# A minibinder at the surface of deoxynucleotide monophosphate kinase

A phenylalanine, set between an arginine and a proline in a loop of deoxynucleotide monophosphate kinase, offered an aromatic face within a site rich in charged side chains. A 63-residue minibinder lay across this loop and the neighbouring helices. All structures and binding outcomes here were in silico predictions from a modelled interface, not measurements.

Target sequence: MLIDIHSDDPGCITAVPTELHALGAAIGKYEPANDNLPPVVAFTGQAGSGKSTATRYLVEQHGYTLVKFAGPLKDMMRLIGLTEEEIEGSLKEKACTLLQGKTPRHAMQTLGTEWGRNCIGDGFWINLWRERAVDILAQAGRVVVDDCRFPNEAQAIRRLGGDIYKLVGRGGIPGHHESERGCGDEDLVIANDNAPEALFGKVDEALRRYG

Starting binder: MRVDQENIGSIVAEAKKRATPEQAAKLAARSQDELESMVFFFFIGDEEDWSLEEAAESFLKNL

Co-folded model of the target and the binder:
Amino acid sequence: MLIDIHSDDPGCITAVPTELHALGAAIGKYEPANDNLPPVVAFTGQAGSGKSTATRYLVEQHGYTLVKFAGPLKDMMRLIGLTEEEIEGSLKEKACTLLQGKTPRHAMQTLGTEWGRNCIGDGFWINLWRERAVDILAQAGRVVVDDCRFPNEAQAIRRLGGDIYKLVGRGGIPGHHESERGCGDEDLVIANDNAPEALFGKVDEALRRYG
Amino acid sequence: MRVDQENIGSIVAEAKKRATPEQAAKLAARSQDELESMVFFFFIGDEEDWSLEEAAESFLKNL
């Protein structure tokens, strides 16, 4: 029997609390808690701290699915026909004929703030992330996030029973400069000061401590 | 620096310092929360390492 241990807090799982667990069981997906892996994991830390490496490890070795907070907005940009170089790459600041002479950065800024937050609602973009995460969790999947940067994003992760791990020991300047605290409220700090295999071992240890 | 909670407010402050009178009027028409949201989405998912000054100037140029 699958036991929901993340509580029925309406704020954390209002959309799919009981149906998430029941659906996984009903469609025959593997549901036993052979390991008590976190349903959601976020990696935080400064640029170059190893977030992408740790994320790929979870995806490849533990079957996690990467779902970024920025994903829904950038997918909307893809849908209108912007290229990856215009969305992620060096053309983000270049005037774009498809955008009537505006830049991809301008388009993402106005879509995010003017429309998403101001016209729809303050929590709209985070809610889109949550809907994607819940869909994966409903299929007995697990979610990893590598772009958690703000307290409301951290709160969304915790409401799904997730853990937040901050990577340190690589990139940036240690000391008073905590501009890379990201979302705050990390559950664990992982030192990434050795080879990738050491990082993976520390990630596995953090996963074992979940609960 | 990667844009995050700790530096978004600094980017807004730097933009206000560098703004032309026209840009300043556009900034003043917005609450601080709105300006921080605009900066957040301007740099959404950006992996590049920005100086504070460069980030503010880029944001202003695209107001």
């Amino acid at each position: 029997m699958l036991i929901d241990i993340h509580s029925d807090d309406p704020g954390c799982i209002t959309a799919v609390p009981t149906e998430l667990h029941a659906l996984g069981a009903a469609i025959g997906k593997y549901e036993p808690a052979n390991d008590n892996l976190p349903p959601v994991v976020a990696f935080t830390g400064q640029a170059g701290s190893g977030k992408s490496t740790a994320t790929r490890y979870l995806v490849e070795q533990h079957g996690y699915t990467l779902v970024k907070f920025a994903g829904p907005l950038k997918d909307m940009m893809r849908l209108i026909g912007l290229t990856e170089e215009e969305i992620e790459g060096s053309l983000k600041e270049k005037a774009c004929t498809l955008l009537q002479g505006k830049t991809p950065r301008h388009a993402m800024q106005t879509l995010g703030t003017e429309w998403g937050r101001n016209c729809i609602g303050d929590g709209f973009w985070i809610n889109l992330w949550r809907e994607r995460a819940v869909d994966i969790l409903a299929q007995a999947g697990r979610v990893v996030v590598d772009d958690c940067r703000f307290p409301n994003e951290a709160q969304a992760i915790r409401r799904l029973g997730g853990d937040i791990y901050k990577l340190v020991g690589r990139g940036g300047i240690p000391g008073h400069h905590e501009s890379e605290r990201g979302c705050g409220d990390e559950d664990l700090v992982i030192a990434n000061d050795n080879a990738p295999e050491a990082l993976f071992g520390k990630v596995d240890e953090a996963l074992r401590r979940y609960g | 620096m990667r844009v995050d909670q700790e530096n978004i407010g600094s980017i807004v402050a730097e933009a206000k310092k560098r703004a032309t009178p026209e840009q300043a009027a556009k900034l003043a028409a917005r609450s601080q929360d709105e300006l921080e949201s605009m900066v957040f989405f301007f740099f959404i998912g950006d992996e590049e390492d920005w100086s504070l000054e460069e980030a503010a100037e880029s944001f202003l140029k695209n107001l």

Each step made one substitution in the binder and was compared with the parent sequence, the best design up to that point.

## The central helix and the binder's loops

Changing aspartate 46 to leucine was predicted to impair binding severely. From a binder loop, Asp46 had formed salt bridges with the target's Lys92 and Arg105 and a backbone hydrogen bond to Arg149. The variant could not be placed reliably, plausibly because leucine offered those basic side chains no countercharge.

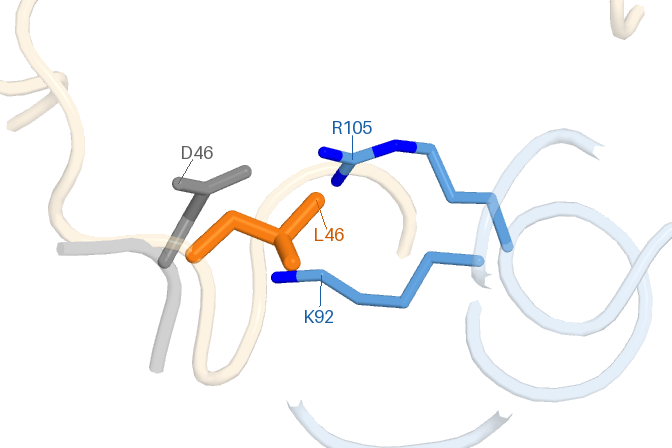
Aspartate 46 to leucine, overlaid on the parent's pose, with the old side chain gray, the new one orange, and target Lys92 and Arg105 blue. Each close-up shows one of several predicted models, with close polar atoms joined by dashes; some don't hold up in repeat predictions, and the text doesn't count them.

With phenylalanine 41 to serine, computed binding went down sharply. The ring, on the binder's third helix, had nestled against target Leu73, Gln109, Gly112, Thr113, Arg117 and Trp125. No dependable binding arrangement emerged for the variant, whose small, polar serine probably left this pocket unfilled.

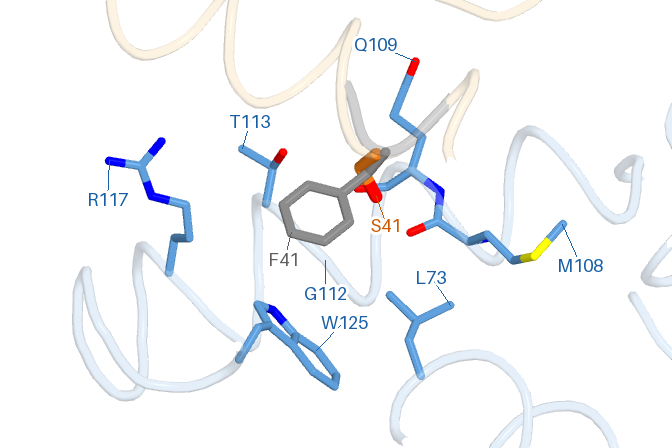
Phenylalanine 41 to serine, overlaid on the parent's pose, among target residues including Leu73, Gln109 and Trp125.

Aspartate 4 to leucine came out far behind in the prediction. This loop residue had only grazed the target's Arg149 and Phe150, yet the variant's position on the kinase became uncertain. Such slight contacts did not explain the loss.

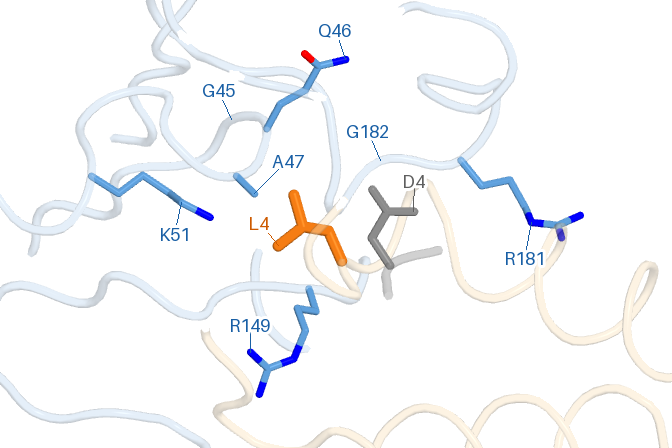
Aspartate 4 to leucine, with target residues including Gln46, Lys51 and Arg149.

Computed binding fell when the next step changed serine 37 to tryptophan. On the third helix, Ser37 had hydrogen-bonded to target Thr113 and Arg117. Tryptophan lay against Arg117 and Phe150 but made none of those bonds, and the binder's Met38 also lost its backbone bond to Thr113. Added bulk seemed a poor exchange for a close polar fit.

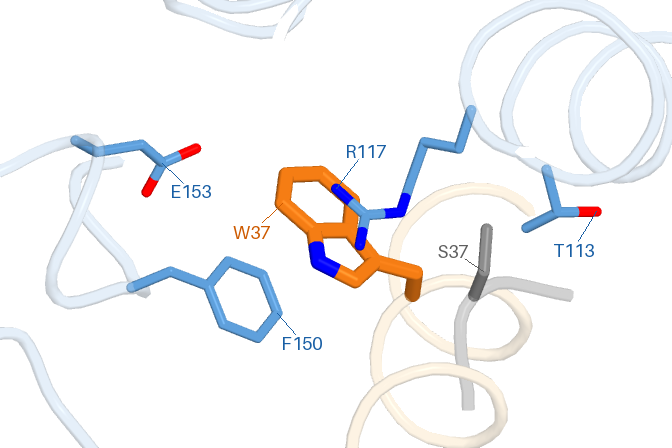
Serine 37 to tryptophan, with target Thr113, Arg117, Phe150 and Glu153.

Glutamate 6 to leucine was predicted to impair binding greatly. Glu6, in a loop, had no lasting partner on the target, and the variant had no trustworthy placement, so the contacts left this result unexplained.

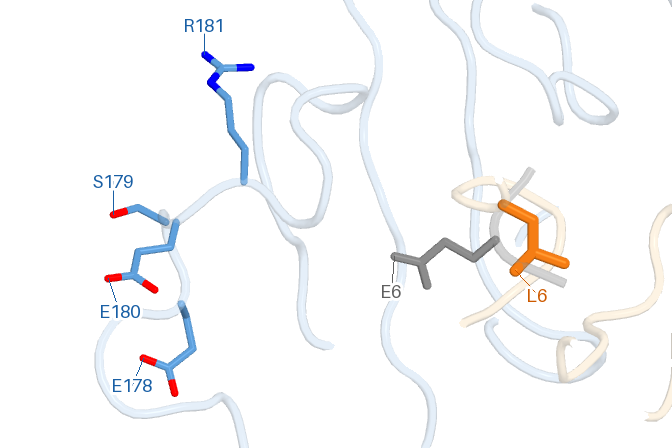
Glutamate 6 to leucine, with target Glu178, Ser179, Glu180 and Arg181.

The substitution of phenylalanine 41 to tryptophan also came out far behind in the prediction. Where phenylalanine had fitted between target Leu73, Gly112 and Trp125, the larger ring gave no reliable complex. Taken with the serine result, this suggested a pocket that needed filling but had little room to spare.

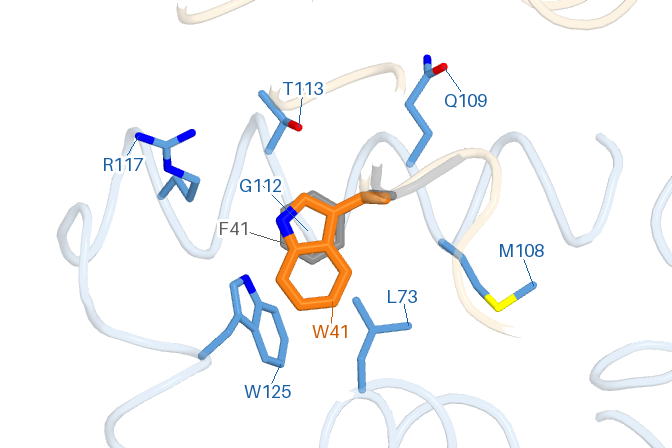
Phenylalanine 41 to tryptophan, overlaid on the parent's pose, among target residues including Leu73, Gly112 and Trp125.

## Around the target's Arg105, Gln109 and Glu93

Computed binding went down with phenylalanine 59 to asparagine. Phe59, on the binder's fourth helix, had merely brushed target Gln109, and the variant's placement was uncertain. The ring may have supported the binder's own fold, but its target contacts gave no clear reason.

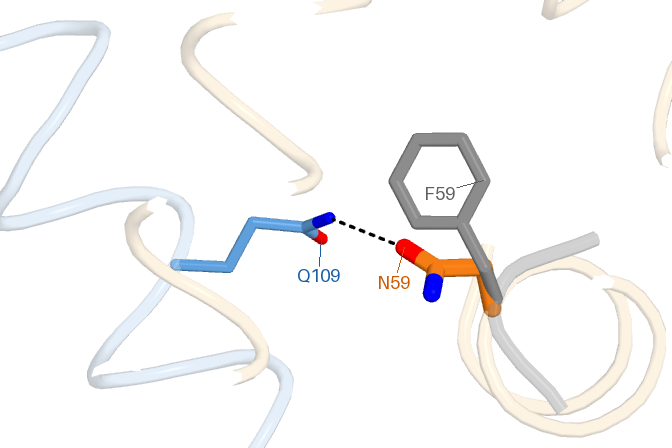
Phenylalanine 59 to asparagine, with target Gln109.

Phenylalanine 42 to asparagine was predicted to improve binding greatly, and the variant replaced the starting binder as the parent sequence. Asn42, on the third helix, kept the backbone hydrogen bond and packing with target Arg105 while giving up contact with Gln109. Elsewhere, the binder's Trp50 and Asn62 settled against Arg105, and Asn62 gained a hydrogen bond to target Glu93. A smaller, polar side chain may have let the binder close more fully around the arginine.

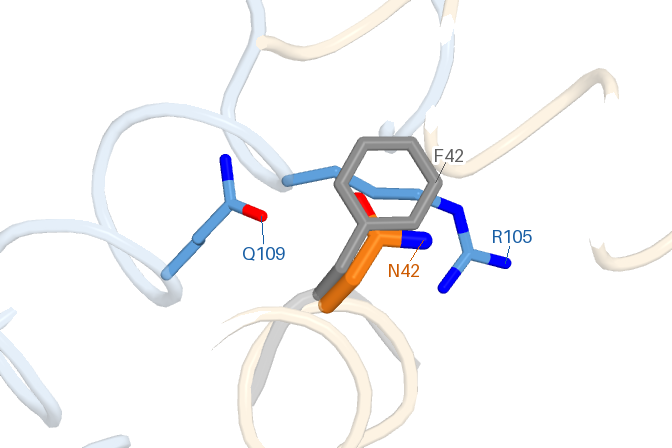
Phenylalanine 42 to asparagine, with target Arg105 and Gln109.

Changing lysine 61 to glycine left computed binding about level, and lysine was retained. This fourth-helix residue had made only glancing contact with target Glu93, and glycine made no persistent contact, so the side chain apparently contributed little.

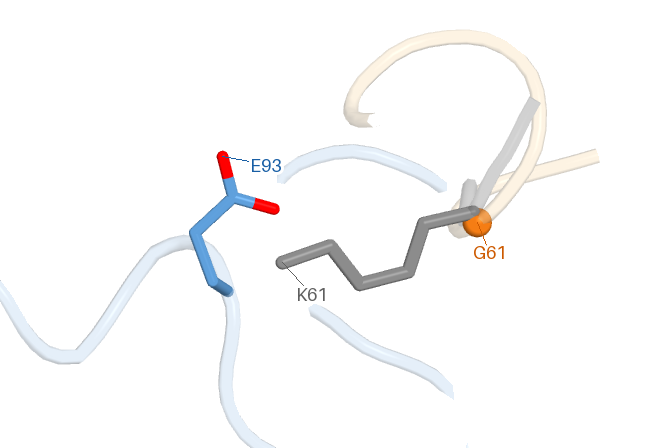
Lysine 61 to glycine, with target Glu93.

Asparagine 62 to glutamine came out behind in the prediction. On the fourth helix, glutamine preserved contacts with target Thr103, Arg105 and His106 but lost the hydrogen bond to Glu93 and the backbone bond to Gln109. The binder's Ser37 and Ser58 lost their bonds to target Arg117 and Glu93, respectively, and its Trp50 left Arg105. One extra methylene seemed enough to disturb the fit well beyond its own position.

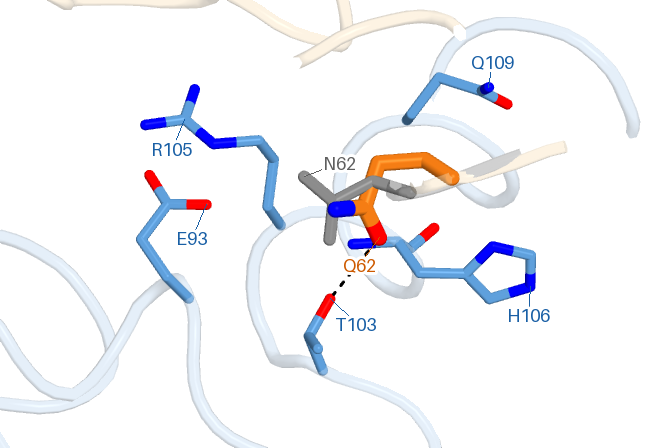
Asparagine 62 to glutamine, with target Glu93, Thr103, Arg105, His106 and Gln109.

## The basic patch at the target's Lys51

Computed binding went up with arginine 2 to glutamine, which was carried forward. Arg2, in the binder's opening loop, had hydrogen-bonded to the target backbone at Gly45 and Cys148, but held its positive charge near Lys51 and Arg149. Glutamine hydrogen-bonded to Lys51 and rested against Ala47 and Arg149, so relief of repulsion was a likely cause.

Other contacts shifted too. The binder's Glu47 gained a salt bridge to target Lys68 while approaching the like-charged Asp146, its Asp49 met target Ala47, and its Val3 lost a backbone bond to Arg149.

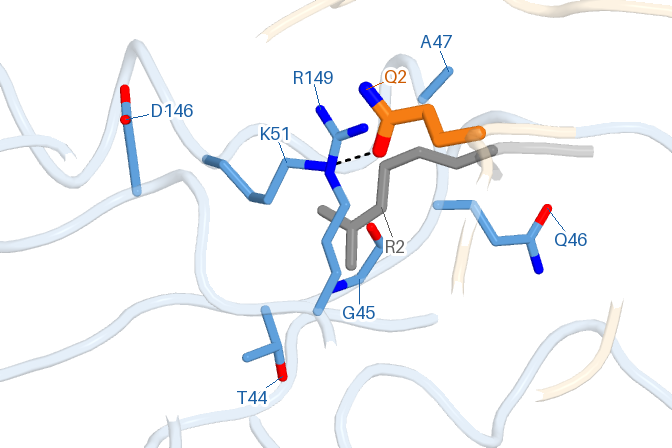
Arginine 2 to glutamine, with target residues including Gly45, Ala47, Lys51 and Arg149.

## Between the target's Phe150 and Arg117

Phenylalanine 40 to lysine came out ahead in the prediction and entered the parent sequence. Like the ring before it, this third-helix lysine leaned on target Phe150, and it added a salt bridge to Glu153. Its hydrocarbon stem and charged tip appeared to suit that mixed surface. The binder's Gln5 gained a backbone-to-backbone bond with target Arg149, and its Asn42 reached Gln109. Meanwhile, Ser37 lost its bond to target Arg117, and Phe41 drew away from Thr113 and Arg117.

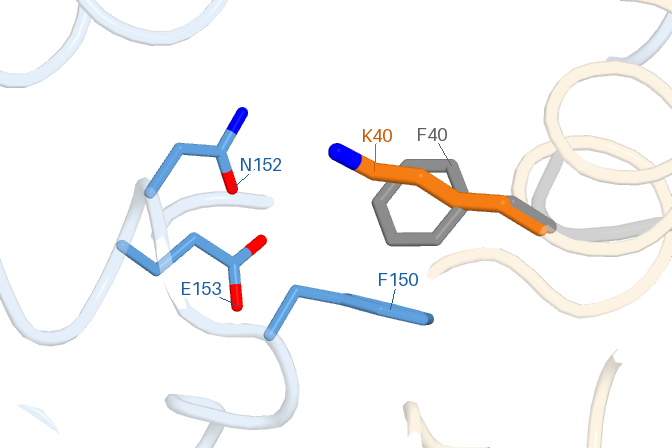
Phenylalanine 40 to lysine, with target Phe150, Asn152 and Glu153.

The prediction was essentially unchanged by aspartate 33 to serine, which was not adopted. On the third helix, serine turned a marginal contact with target Arg117 into a hydrogen bond, while the binder's Ser58 and Asn62 lost their bonds to target Glu93. Gain and loss may have cancelled.

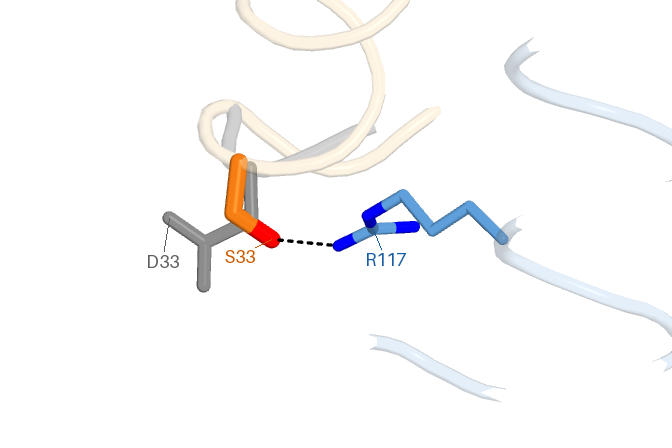
Aspartate 33 to serine, with target Arg117.

Isoleucine 8 to leucine came out about even in the prediction, so isoleucine stayed. Either isomer, projecting from the first helix, sat against target Phe150. The salt bridge from the binder's Lys40 to target Glu153 disappeared without evident cost, a caution against crediting that bridge alone for lysine's advantage.

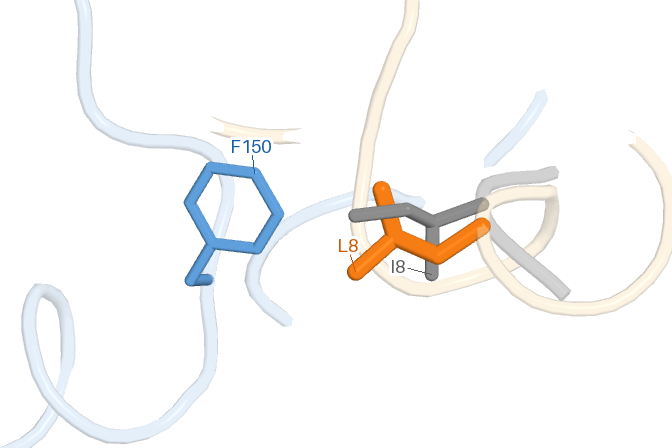
Isoleucine 8 to leucine, with target Phe150.

Changing lysine 40 to tryptophan was predicted to impair binding. The indole lay against target Arg149 and Phe150 but could not form the salt bridge with Glu153. The binder's Gln5 and Glu47 lost their bonds to Arg149, and its Asn42 left target Gln109. New contacts from binder Glu6, Ser37 and Phe41 to target Arg181, Arg117 and Thr113, respectively, did not compensate. Both aromatic residues tried here trailed lysine, suggesting a preference for a flexible, positive side chain.

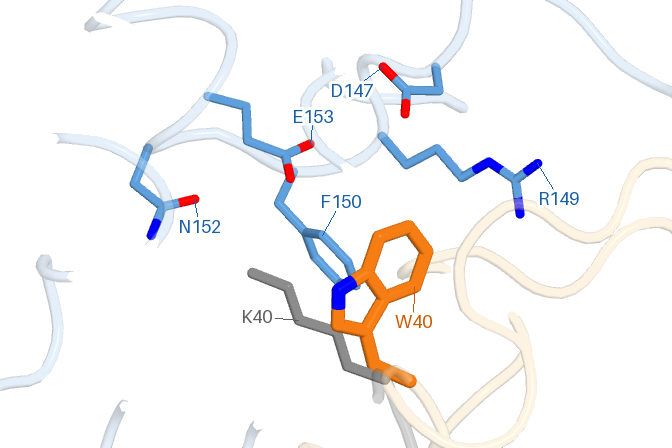
Lysine 40 to tryptophan, with target residues including Arg149, Phe150 and Glu153.

## The interface as a whole

The best design combined phenylalanine 42 to asparagine, arginine 2 to glutamine and phenylalanine 40 to lysine. It came out far ahead of the starting binder in the prediction, with a confidently modelled interface.

Final binder: MQVDQENIGSIVAEAKKRATPEQAAKLAARSQDELESMVKFNFIGDEEDWSLEEAAESFLKNL

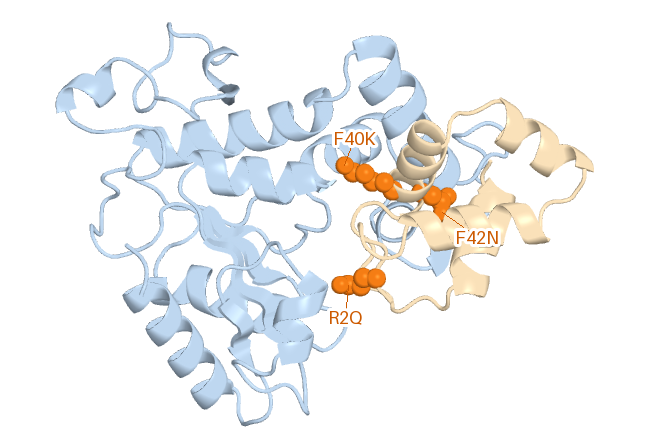
The whole final complex, with the target pale blue, the binder pale orange, and the side chains that differ from the start as orange spheres.

The predictions favored a binder anchored by phenylalanine at position 41, in the target's pocket around Leu73 and Trp125, and by aspartate at 46, facing Lys92 and Arg105. Compact polar side chains suited the surrounding positions: serine at 37 against target Thr113, and asparagine at 42 and 62 around Arg105. Neutral glutamine was preferred at position 2, beside target Lys51. The target's Phe150 accepted either isoleucine or leucine at 8, while lysine served best at 40, within reach of Glu153.

The predictions disfavored serine or tryptophan at 41, tryptophan at 37, aromatic rings at 40 and 42, a longer amide at 62, and positive charge at 2. They also weighed against putting leucine in place of the binder's acidic residues at 4, 6 and 46, or asparagine in place of its Phe59, although of these only Asp46 had substantial contact with the target.